Antibody mutations at the surface of a DUF1579 domain

A loop lysine, held between two acidic antibody side chains, was the most distinctive residue of the site on the target, a DUF1579 domain-containing protein from Actinomycetes. Nearby lay strands rich in aromatic residues, which the starting Fv met through CDR-H3 and its light-chain loops. All structures and binding effects were computed, not measured, and may be mistaken.

Target sequence: MTSNCRSTLFDGGANLDEIVFPTKDFSGLTLRLYDTERDEWSLNWVNSLTGRMSPSIVGRFGPNGIGEFHGEEIHQGASVRCRFIWSGITADSARWEQAFSTTGGGWETNWIMDFRRTA

Starting Fv: VH: QVQLVQSGAEVKKPGSSVKVSCKASGGNFDDNFMSWVRQAPGQGLEYLGEVVAIRDKTNYNKKFKGRVTITADKSTSTAYMELSSLRSEDTAVYYCARDDMPEYQGNEPFVYWGQGTMVTVSS VL: DVVMTQSPLSLPVTLGQPASISCRSSQSLVDEYSTNWLNWFQQRPGQSPRRLIYKAMFRSSGVPDRFSGSGSGTDFTLKISRVEAEDVGVYYCMQDYKSPITFGQGTKLEIK

The two are predicted to dock like this:
């Protein structure tokens, strides 16, 4: 997997990363946008196979600087909640985590990435 | 629930071709990669290649490029693998395996597997 | 091609005891984002393979928590904390970082 992350878009009101799936030769874009009126961030995902944007999900940063985004989807035939965490944010780096949970279950992390600013 | 059902066993002579089908039910056939993996008797697993129907996009293991053709038919939710110029060492069980692409970020490889198709190449 | 080398190739284990399987790759499987593109599969006798672990450490849905994966770069380990009778089968590591996708040669787990 390869990716690019641009964290300075819209004077810090947006960031964009591209994740490449190396053996599949396709990629996904995630655009995160700040809504100034709601004090919320939206997560907007599209992959290069379909070119269709998934419905937005929203998240907020807490006082500790950790952003959480929550959504729902079908995963391997089961309805799950998904959670995305953006943390450890510096001028040059950030950490992204993904987790799923079945109804009433605990969260199971299934992807952890360390991002670096590309320019 | 996603299920992958493959065509039946085949006995072939050297130099001929075989085409194995893999019919998917349940779930999103068009957007997910379907891969082909084989296993010779008493041996390990070997990747042949893959297709994703929505783009008609293929990726092949170069070891088999020129002999393998992988296709997908969206209208029947069926993937095919054709192997030509068969040799005795192509005797194997051939599996289809499907990825699972969630709506938000990611792709999980080889989540669902077909039952396997035995292809025997003998004179 | 990336060569995946498993150790041991045969693993007899007493029921209820731990088991450990090693997988070594000829090239690094960790990317610039610290993701390790390494997967583990189980093939029970007479059955199709089943994915146990992906991205080196994450269990697939429905996989018991006695299975765990660890490692980074070129050295990876699958552990079973307490082996059960249904764990009999062949275990494969697989990398999906460099084309083509390649598997290890397999480790046959048997009950003593």
């Amino acid at each position: 997997m390869t990716s690019n992350c641009r964290s300075t878009l819209f004077d810090g009101g947006a960031n964009l990363d591209e994740i490449v799936f190396p053996t599949k030769d396709f990629s996904g874009l995630t655009l995160r946008l700040y809504d100034t009126e709601r004090d919320e961030w939206s997560l907007n995902w599209v992959n290069s196979l379909t070119g269709r944007m998934s419905p937005s999900i929203v998240g907020r940063f807490g006082p500790n600087g950790i952003g959480e985004f929550h959504g729902e989807e079908i995963h391997q035939g089961a309805s799950v909640r998904c959670r995305f965490i953006w943390s450890g944010i510096t001028a040059d780096s950030a950490r992204w985590e993904q987790a799923f949970s079945t109804t009433g279950g605990g969260w199971e992390t299934n992807w952890i990435m360390d991002f670096r600013r590309t320019a | 629930q996603v299920q992958l059902v493959q065509s039946g066993a085949e006995v072939k002579k050297p130099g001929s071709s075989v085409k194995v089908s893999c019919k998917a039910s349940g779930g999103n056939f068009d957007d997910n990669f379907m891969s082909w993996v084989r296993q010779a008797p008493g041996q390990g697993l070997e990747y042949l290649g893959e297709v994703v129907a929505i783009r008609d996009k293929t990726n092949y293991n170069k070891k088999f490029k020129g002999r393998v053709t992988i296709t997908a038919d969206k209208s029947t939710s069926t993937a095919y693998m054709e192997l030509s110029s068969l040799r005795s060492e192509d005797t194997a069980v051939y599996y289809c395996a499907r990825d699972d692409m969630p709506e938000y970020q990611g792709n999980e490889p080889f989540v669902y597997w077909g039952q396997g198709t035995m292809v025997t190449v003998s004179s | 091609d990336v060569v995946m080398t498993q150790s041991p190739l045969s693993l007899p284990v007493t029921l209820g005891q731990p088991a450990s399987i090693s997988c070594r790759s000829s090239q690094s499987l960790v990317d610039e984002y610290s993701t390790n593109w390494l997967n583990w599969f189980q093939q029970r006798p007479g059955q199709s393979p089943r994915r146990l672990i992906y991205k080196a450490m994450f269990r697939s849905s429905g996989v018991p928590d006695r299975f765990s994966g660890s490692g980074s770069g070129t050295d990876f380990t699958l552990k079973i904390s307490r082996v059960e009778a249904e764990d009999v089968g062949v275990y494969y590591c697989m990398q999906d970082y460099k084309s083509p996708i390649t598997f290890g040669q397999g480790t046959k787990l048997e009950i003593k």

Antibody residues carry the prefix H: or L: for the heavy or light chain, target residues carry none, and numbering is sequential along each chain. Each round was compared with the reference, the best design up to that point.

Round 1, H:K57I+L:F58D+L:I101L, came out behind the starting Fv in the prediction and was discarded. In CDR-H2, isoleucine gave up the salt bridge from H:K57 to D25. In CDR-L2, L:F58 had lain across T109, N110, W111 and I112, whereas aspartate reached only N110. L:L101 preserved the contact with T23, so the lost charge pair and aromatic cover were the likelier causes.

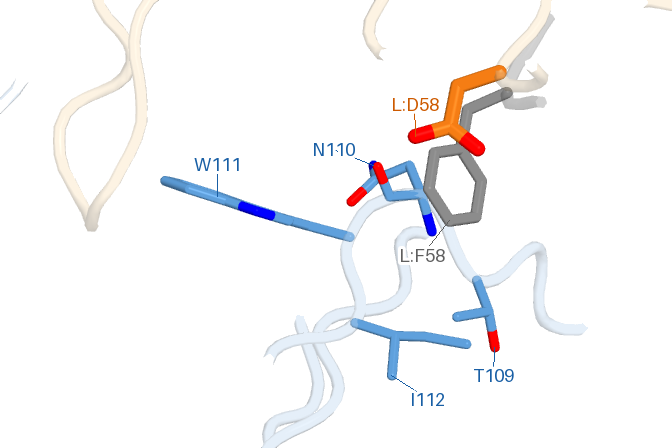
L:F58D beside T109, N110, W111 and I112, with the old side chain gray, the new one orange and target residues blue. The close-ups each come from a single predicted structure, whose polar contacts are dashed; the discussion ignores those that don't recur across predictions.

In round 2, H:F33I+H:E108I+L:D31G left computed binding about level and was not kept. Isoleucine at H:33 in CDR-H1 still met K24 and F26 but not L49, and H:I108 lost the glutamate's hydrogen bonds to H75 and Q76. L:31 had no lasting contact in either form. New contacts elsewhere, including H:P102 against H75, may have compensated.

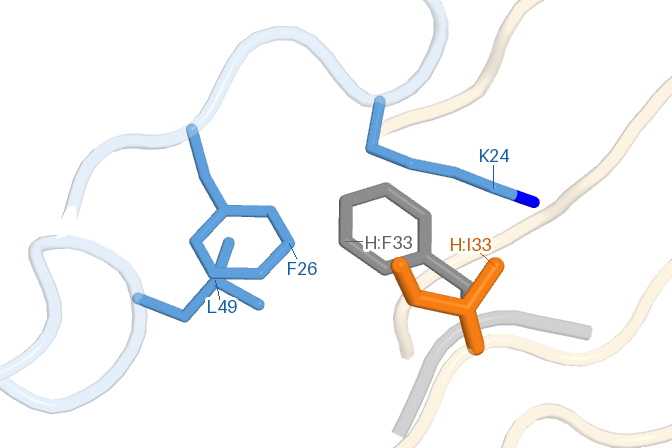
H:F33I with target residues K24, F26 and L49.

L:S99L, in round 3, made no appreciable difference to predicted affinity, and the reference stood. The CDR-L3 serine had only grazed P22 and T23. Leucine rested against T23, but H:F33 lost its contact with L49.

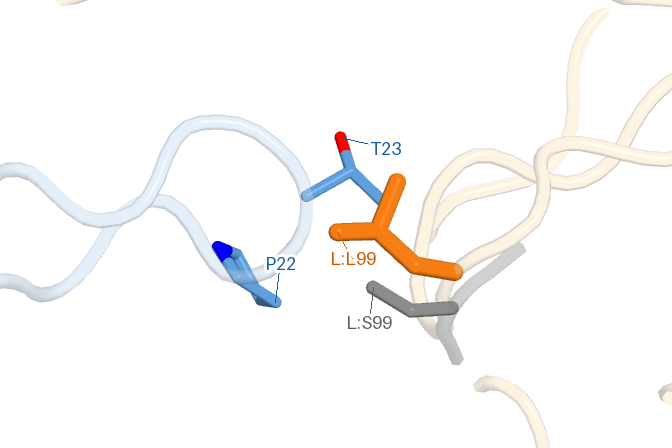
L:S99L next to target residues P22 and T23.

Round 4 introduced H:I54T+L:S61Y, which matched the reference in silico and was set aside. The smaller threonine in CDR-H2 held L49 but released T50, which H:D31 picked up. In CDR-L2, a serine that had skimmed Q76 became a tyrosine lying against T102.

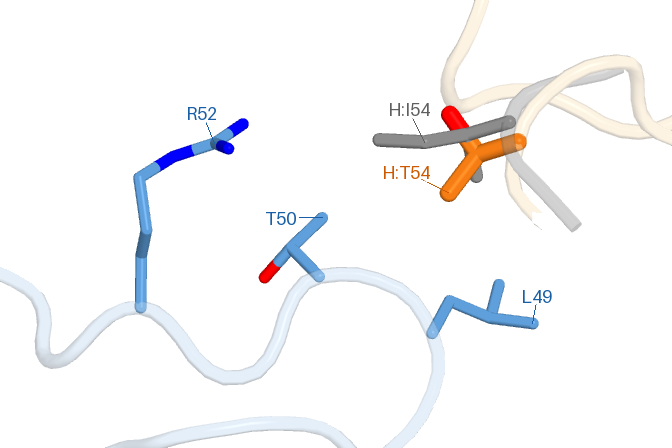
H:I54T near target residues L49, T50 and R52.

With H:G106K+L:E32I in round 5, predicted binding was essentially unchanged, as was the reference. The CDR-H3 glycine had sat at the fringe of F21, W45 and W111, and lysine extended to N110. L:32 in CDR-L1 remained marginal, brushing D114 whether acidic or hydrophobic.

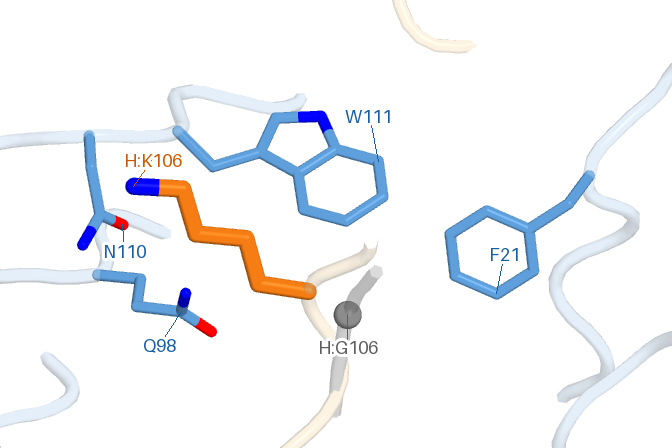
H:G106K among target residues F21, Q98, N110 and W111.

Round 6, H:Q105R+L:S61H, was predicted to improve binding and became the reference. The CDR-H3 glutamine had leaned on W45 and W96. Arginine kept those contacts and added a salt bridge to D17, a hydrogen bond to T30 and a backbone hydrogen bond to Q98, although it approached the like charge of R32. Its long stem and charged tip plausibly suited tryptophans bordered by an aspartate. L:H61 exchanged a faint contact with Q76 for faint ones with T102 and E108. Because the mutations arrived together, neither could be credited alone.

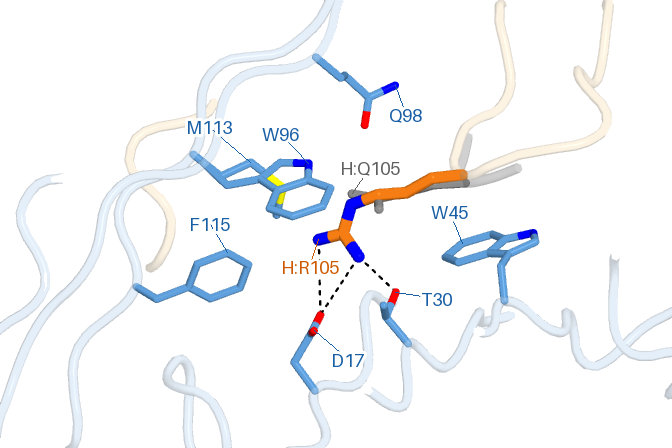
H:Q105R with target residues including D17, T30, W45, W96 and Q98.

Predicted affinity decreased with H:N59S+H:D99Y+H:R105T in round 7, and the set was dropped. H:S59 lost a hydrogen bond to the K24 backbone, and H:Y99 replaced a salt bridge to K24 with simple packing. H:T105 retained only the backbone bond to Q98. Disturbing both regions at once may have been too costly, but the individual effects were not separable.

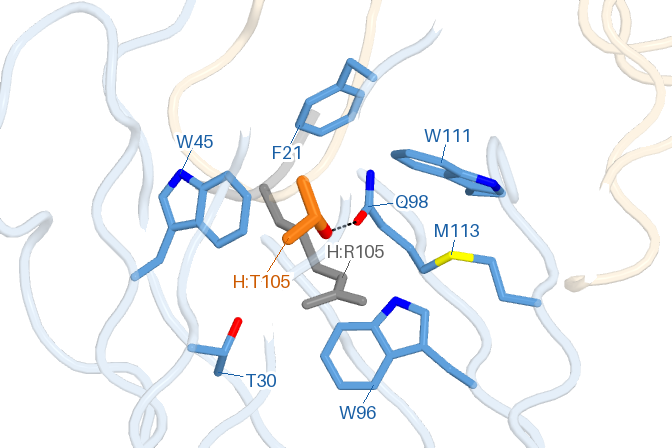
H:R105T amid target residues including T30, W45, W96 and Q98.

In round 8, H:G106K+L:S99R came out level in the prediction and was not adopted. Both positions had made only glancing contacts. H:K106 now lay against F100 and N110, while L:R99 met T23 and paired with D25. Losses elsewhere, including H:Y104 from F84 and H:N107 from F26, possibly cancelled these gains.

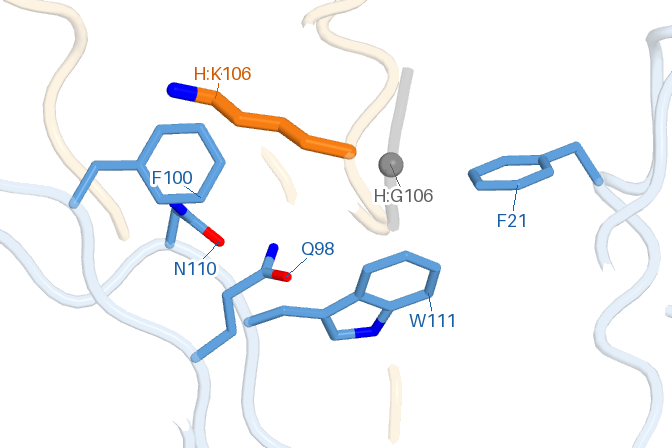
H:G106K beside target residues F21, Q98, F100, N110 and W111.

Round 9 tested L:Y97M, which neither raised nor lowered computed binding noticeably, so tyrosine stayed. Methionine covered P22 as the ring had, suggesting that this CDR-L3 contact needed nonpolar surface more than aromaticity. The neighbouring L:D96 lost its backbone hydrogen bond to T23.

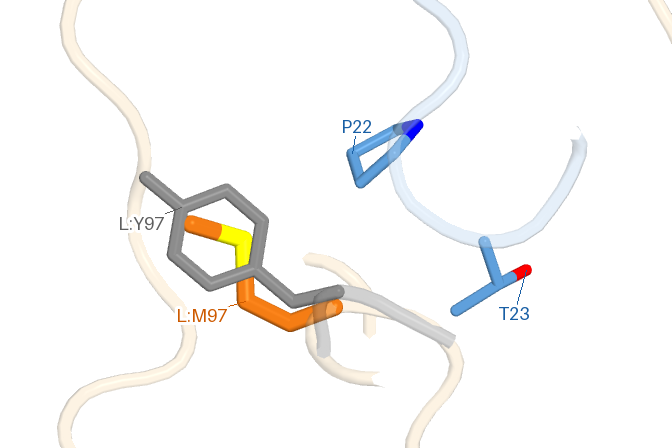
L:Y97M beside target residues P22 and T23.

H:R105E+L:S34T underperformed in silico in round 10 and was rejected. Glutamate preserved the contacts with T30, W45, W96 and Q98, but placed a negative charge beside D17, where the salt bridge had been. L:T34 in CDR-L1 bonded to and rested on D114 just as serine had. Repulsion from D17 was therefore the likelier explanation, although it was not tested in isolation.

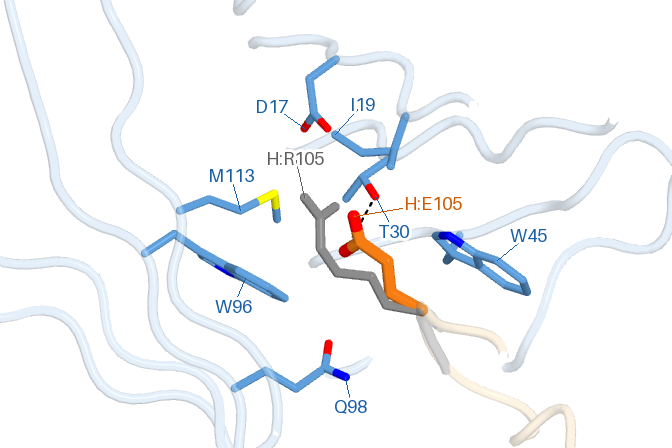
H:R105E with target residues including D17, T30, W45 and W96.

In round 11, H:N107L+L:H61K had little effect on predicted affinity and was not retained. Leucine in CDR-H3 kept the asparagine's contacts with F21 and F26 and added K24, so greater hydrophobicity brought no evident benefit there. L:K61, like the histidine, only brushed T102, and it no longer reached E108.

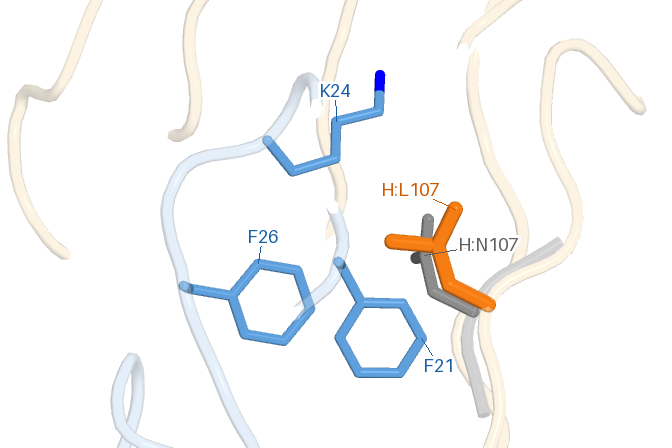
H:N107L against target residues F21, K24 and F26.

Round 12, H:R105P+L:D96E, performed on a par with the reference in silico and did not replace it. Proline kept W45 and the backbone bond to Q98, but lost D17, T30 and W96. L:E96 maintained the backbone bond to T23. Relief from the charge of R32, or new packing by H:M101 on L49 and H:E103 on P55, may have offset the losses.

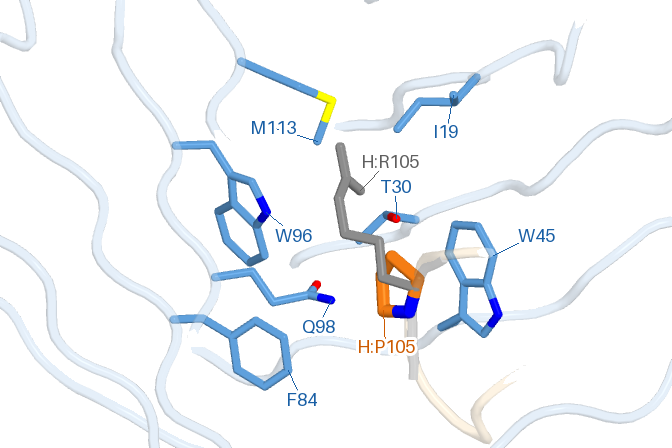
H:R105P among target residues including W45, F84, W96 and Q98.

Computed binding held steady with H:D99S in round 13, and aspartate was retained. Serine lost the salt bridge to K24 and made no stable contact of its own, while hydrogen bonds appeared from H:N59 to the T23 backbone and from H:Y112 to Q76. The bridge thus seemed dispensable, perhaps because H:E50 also paired with K24.

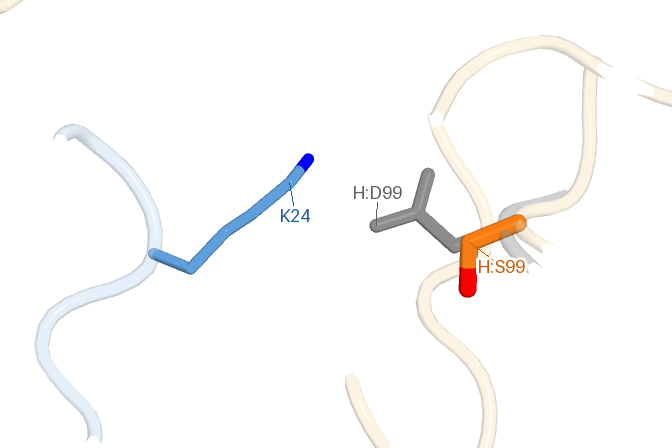
H:D99S and target residue K24.

H:R105G, in round 14, left predicted affinity about the same and was not carried forward. Every side-chain contact of the arginine disappeared, leaving the backbone bond to Q98, while H:P102 gained contact with H75. This argued against the D17 salt bridge being essential, and it left the gain of round 6 without a clear explanation in the contacts. It also suggested that losing arginine did not by itself explain round 7.

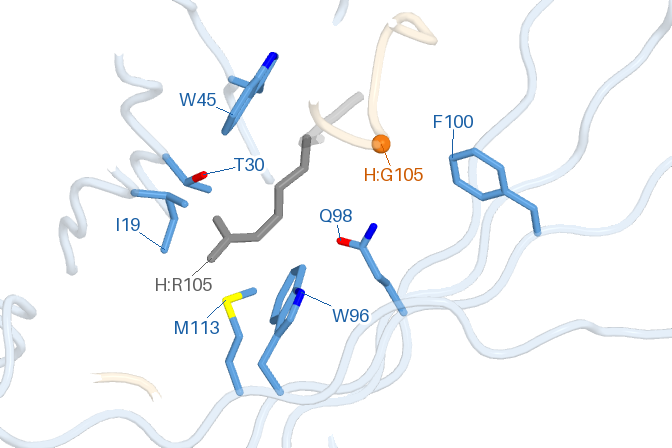
H:R105G near target residues including T30, W45, W96 and Q98.

Round 15, H:D100E+H:E108F+L:D96Y, came out ahead in the prediction, and all three mutations entered the reference. H:E100 bonded to and lay against H75 as aspartate had. H:F108 settled onto N110, which glutamate had scarcely reached, whereas L:Y96 lost the backbone bond to T23 and only skirted P22 and T23. Elsewhere, H:P109 met K24, H:Y112 bonded to Q76 and L:K55 bonded to the N110 backbone. Replacing acidic side chains with rings may have suited this aromatic surface, but no single mutation was isolated.

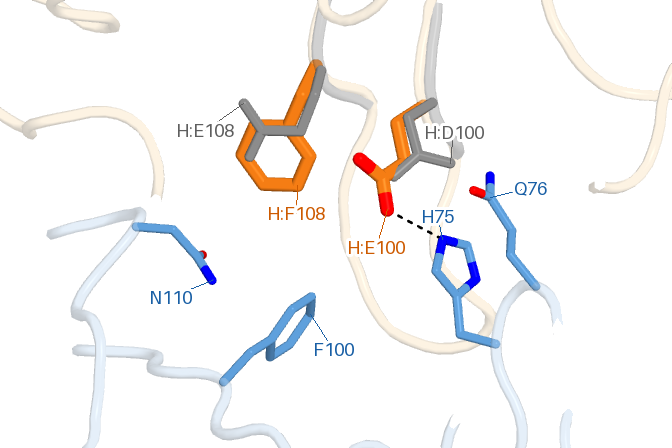
H:D100E+H:E108F with target residues H75, Q76, F100 and N110.

In round 16, H:P102F increased predicted affinity and was carried forward. Proline had contacted F100 alone, while phenylalanine spanned E73, H75, V80 and F100. The adjacent H:E103 also gained hydrogen bonds to W45 and S54, and its charge no longer crowded E73. The gain belonged to this one mutation, probably because the larger ring filled space among aromatic and aliphatic side chains and let the loop settle more favourably.

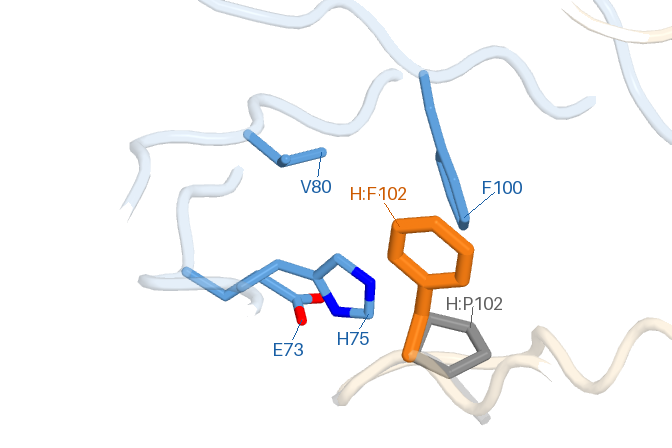
H:P102F among target residues E73, H75, V80 and F100.

With H:F102P+H:E103L+L:H61S in round 17, computed binding went down and the reference was kept. Restoring proline reduced H:102 to its contact with F100. H:L103 lay against P55 and E73, but lost the glutamate's side-chain bond to S54 and backbone bonds to W45 and E73. L:S61 gave up the hydrogen bond and packing that histidine had by then formed with E108. Loss of the phenylalanine probably contributed, given round 16, though the other mutations may have done so too.

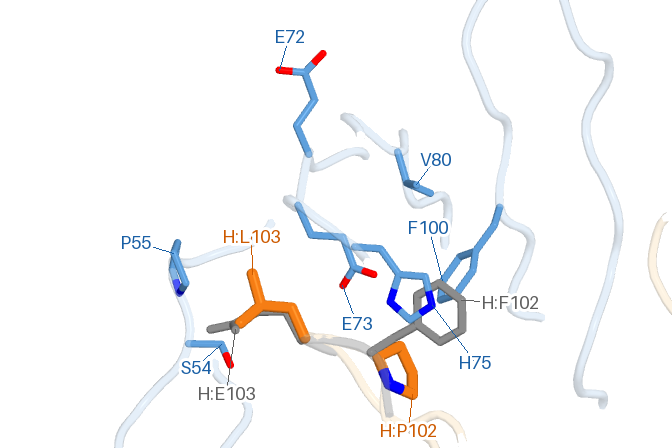
H:F102P+H:E103L with target residues including S54, P55, E73, H75, V80 and F100.

The best design overall was that of round 16, which came out far ahead of the starting Fv in the prediction and had a confidently modelled interface. It carried H:D100E+H:P102F+H:Q105R+H:E108F+L:S61H+L:D96Y.

Final Fv: VH: QVQLVQSGAEVKKPGSSVKVSCKASGGNFDDNFMSWVRQAPGQGLEYLGEVVAIRDKTNYNKKFKGRVTITADKSTSTAYMELSSLRSEDTAVYYCARDEMFEYRGNFPFVYWGQGTMVTVSS VL: DVVMTQSPLSLPVTLGQPASISCRSSQSLVDEYSTNWLNWFQQRPGQSPRRLIYKAMFRSHGVPDRFSGSGSGTDFTLKISRVEAEDVGVYYCMQYYKSPITFGQGTKLEIK

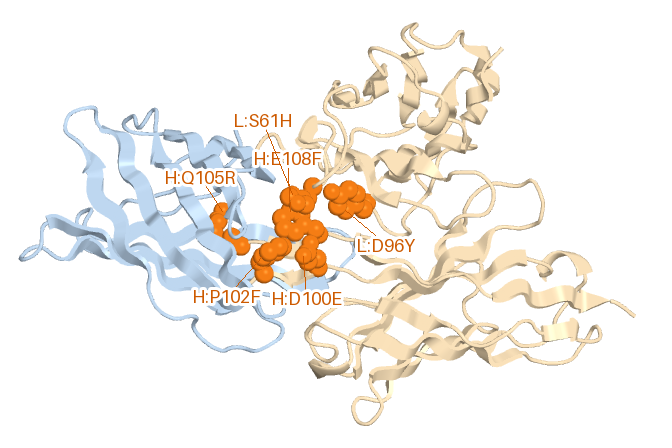
The final complex, with the target pale blue, the Fv pale orange and side chains that differ from the start as orange spheres.

Taken together, the predictions favoured an aromatic CDR-H3 laid across the target's strands. The clearest preference was for phenylalanine at H:102, against E73, H75, V80 and F100. H:Y104, never varied, covered W45, I57 and F84, and H:F108 met F100 and N110, although it was supported only together with H:E100 and L:Y96. Arginine at H:105 was favoured jointly with L:H61, yet glycine served about as well and kept the backbone bond to Q98.

Around this core, the favoured model offered acidic partners to K24 through H:E50 and the replaceable H:D99, a basic partner to D25 through H:K57, and aromatic cover for the strand from T109 to F115 through L:Y33, L:W37 and L:F58. Extra contacts at H:106, H:107 and L:99 brought no evident advantage. The predictions argued against an acid at H:105 beside D17, against removing H:K57 and L:F58 together, and against stripping the contacts of H:59, H:99 and H:105, or of H:102, H:103 and L:61, in one step, although each of these cautions rested on combined mutations.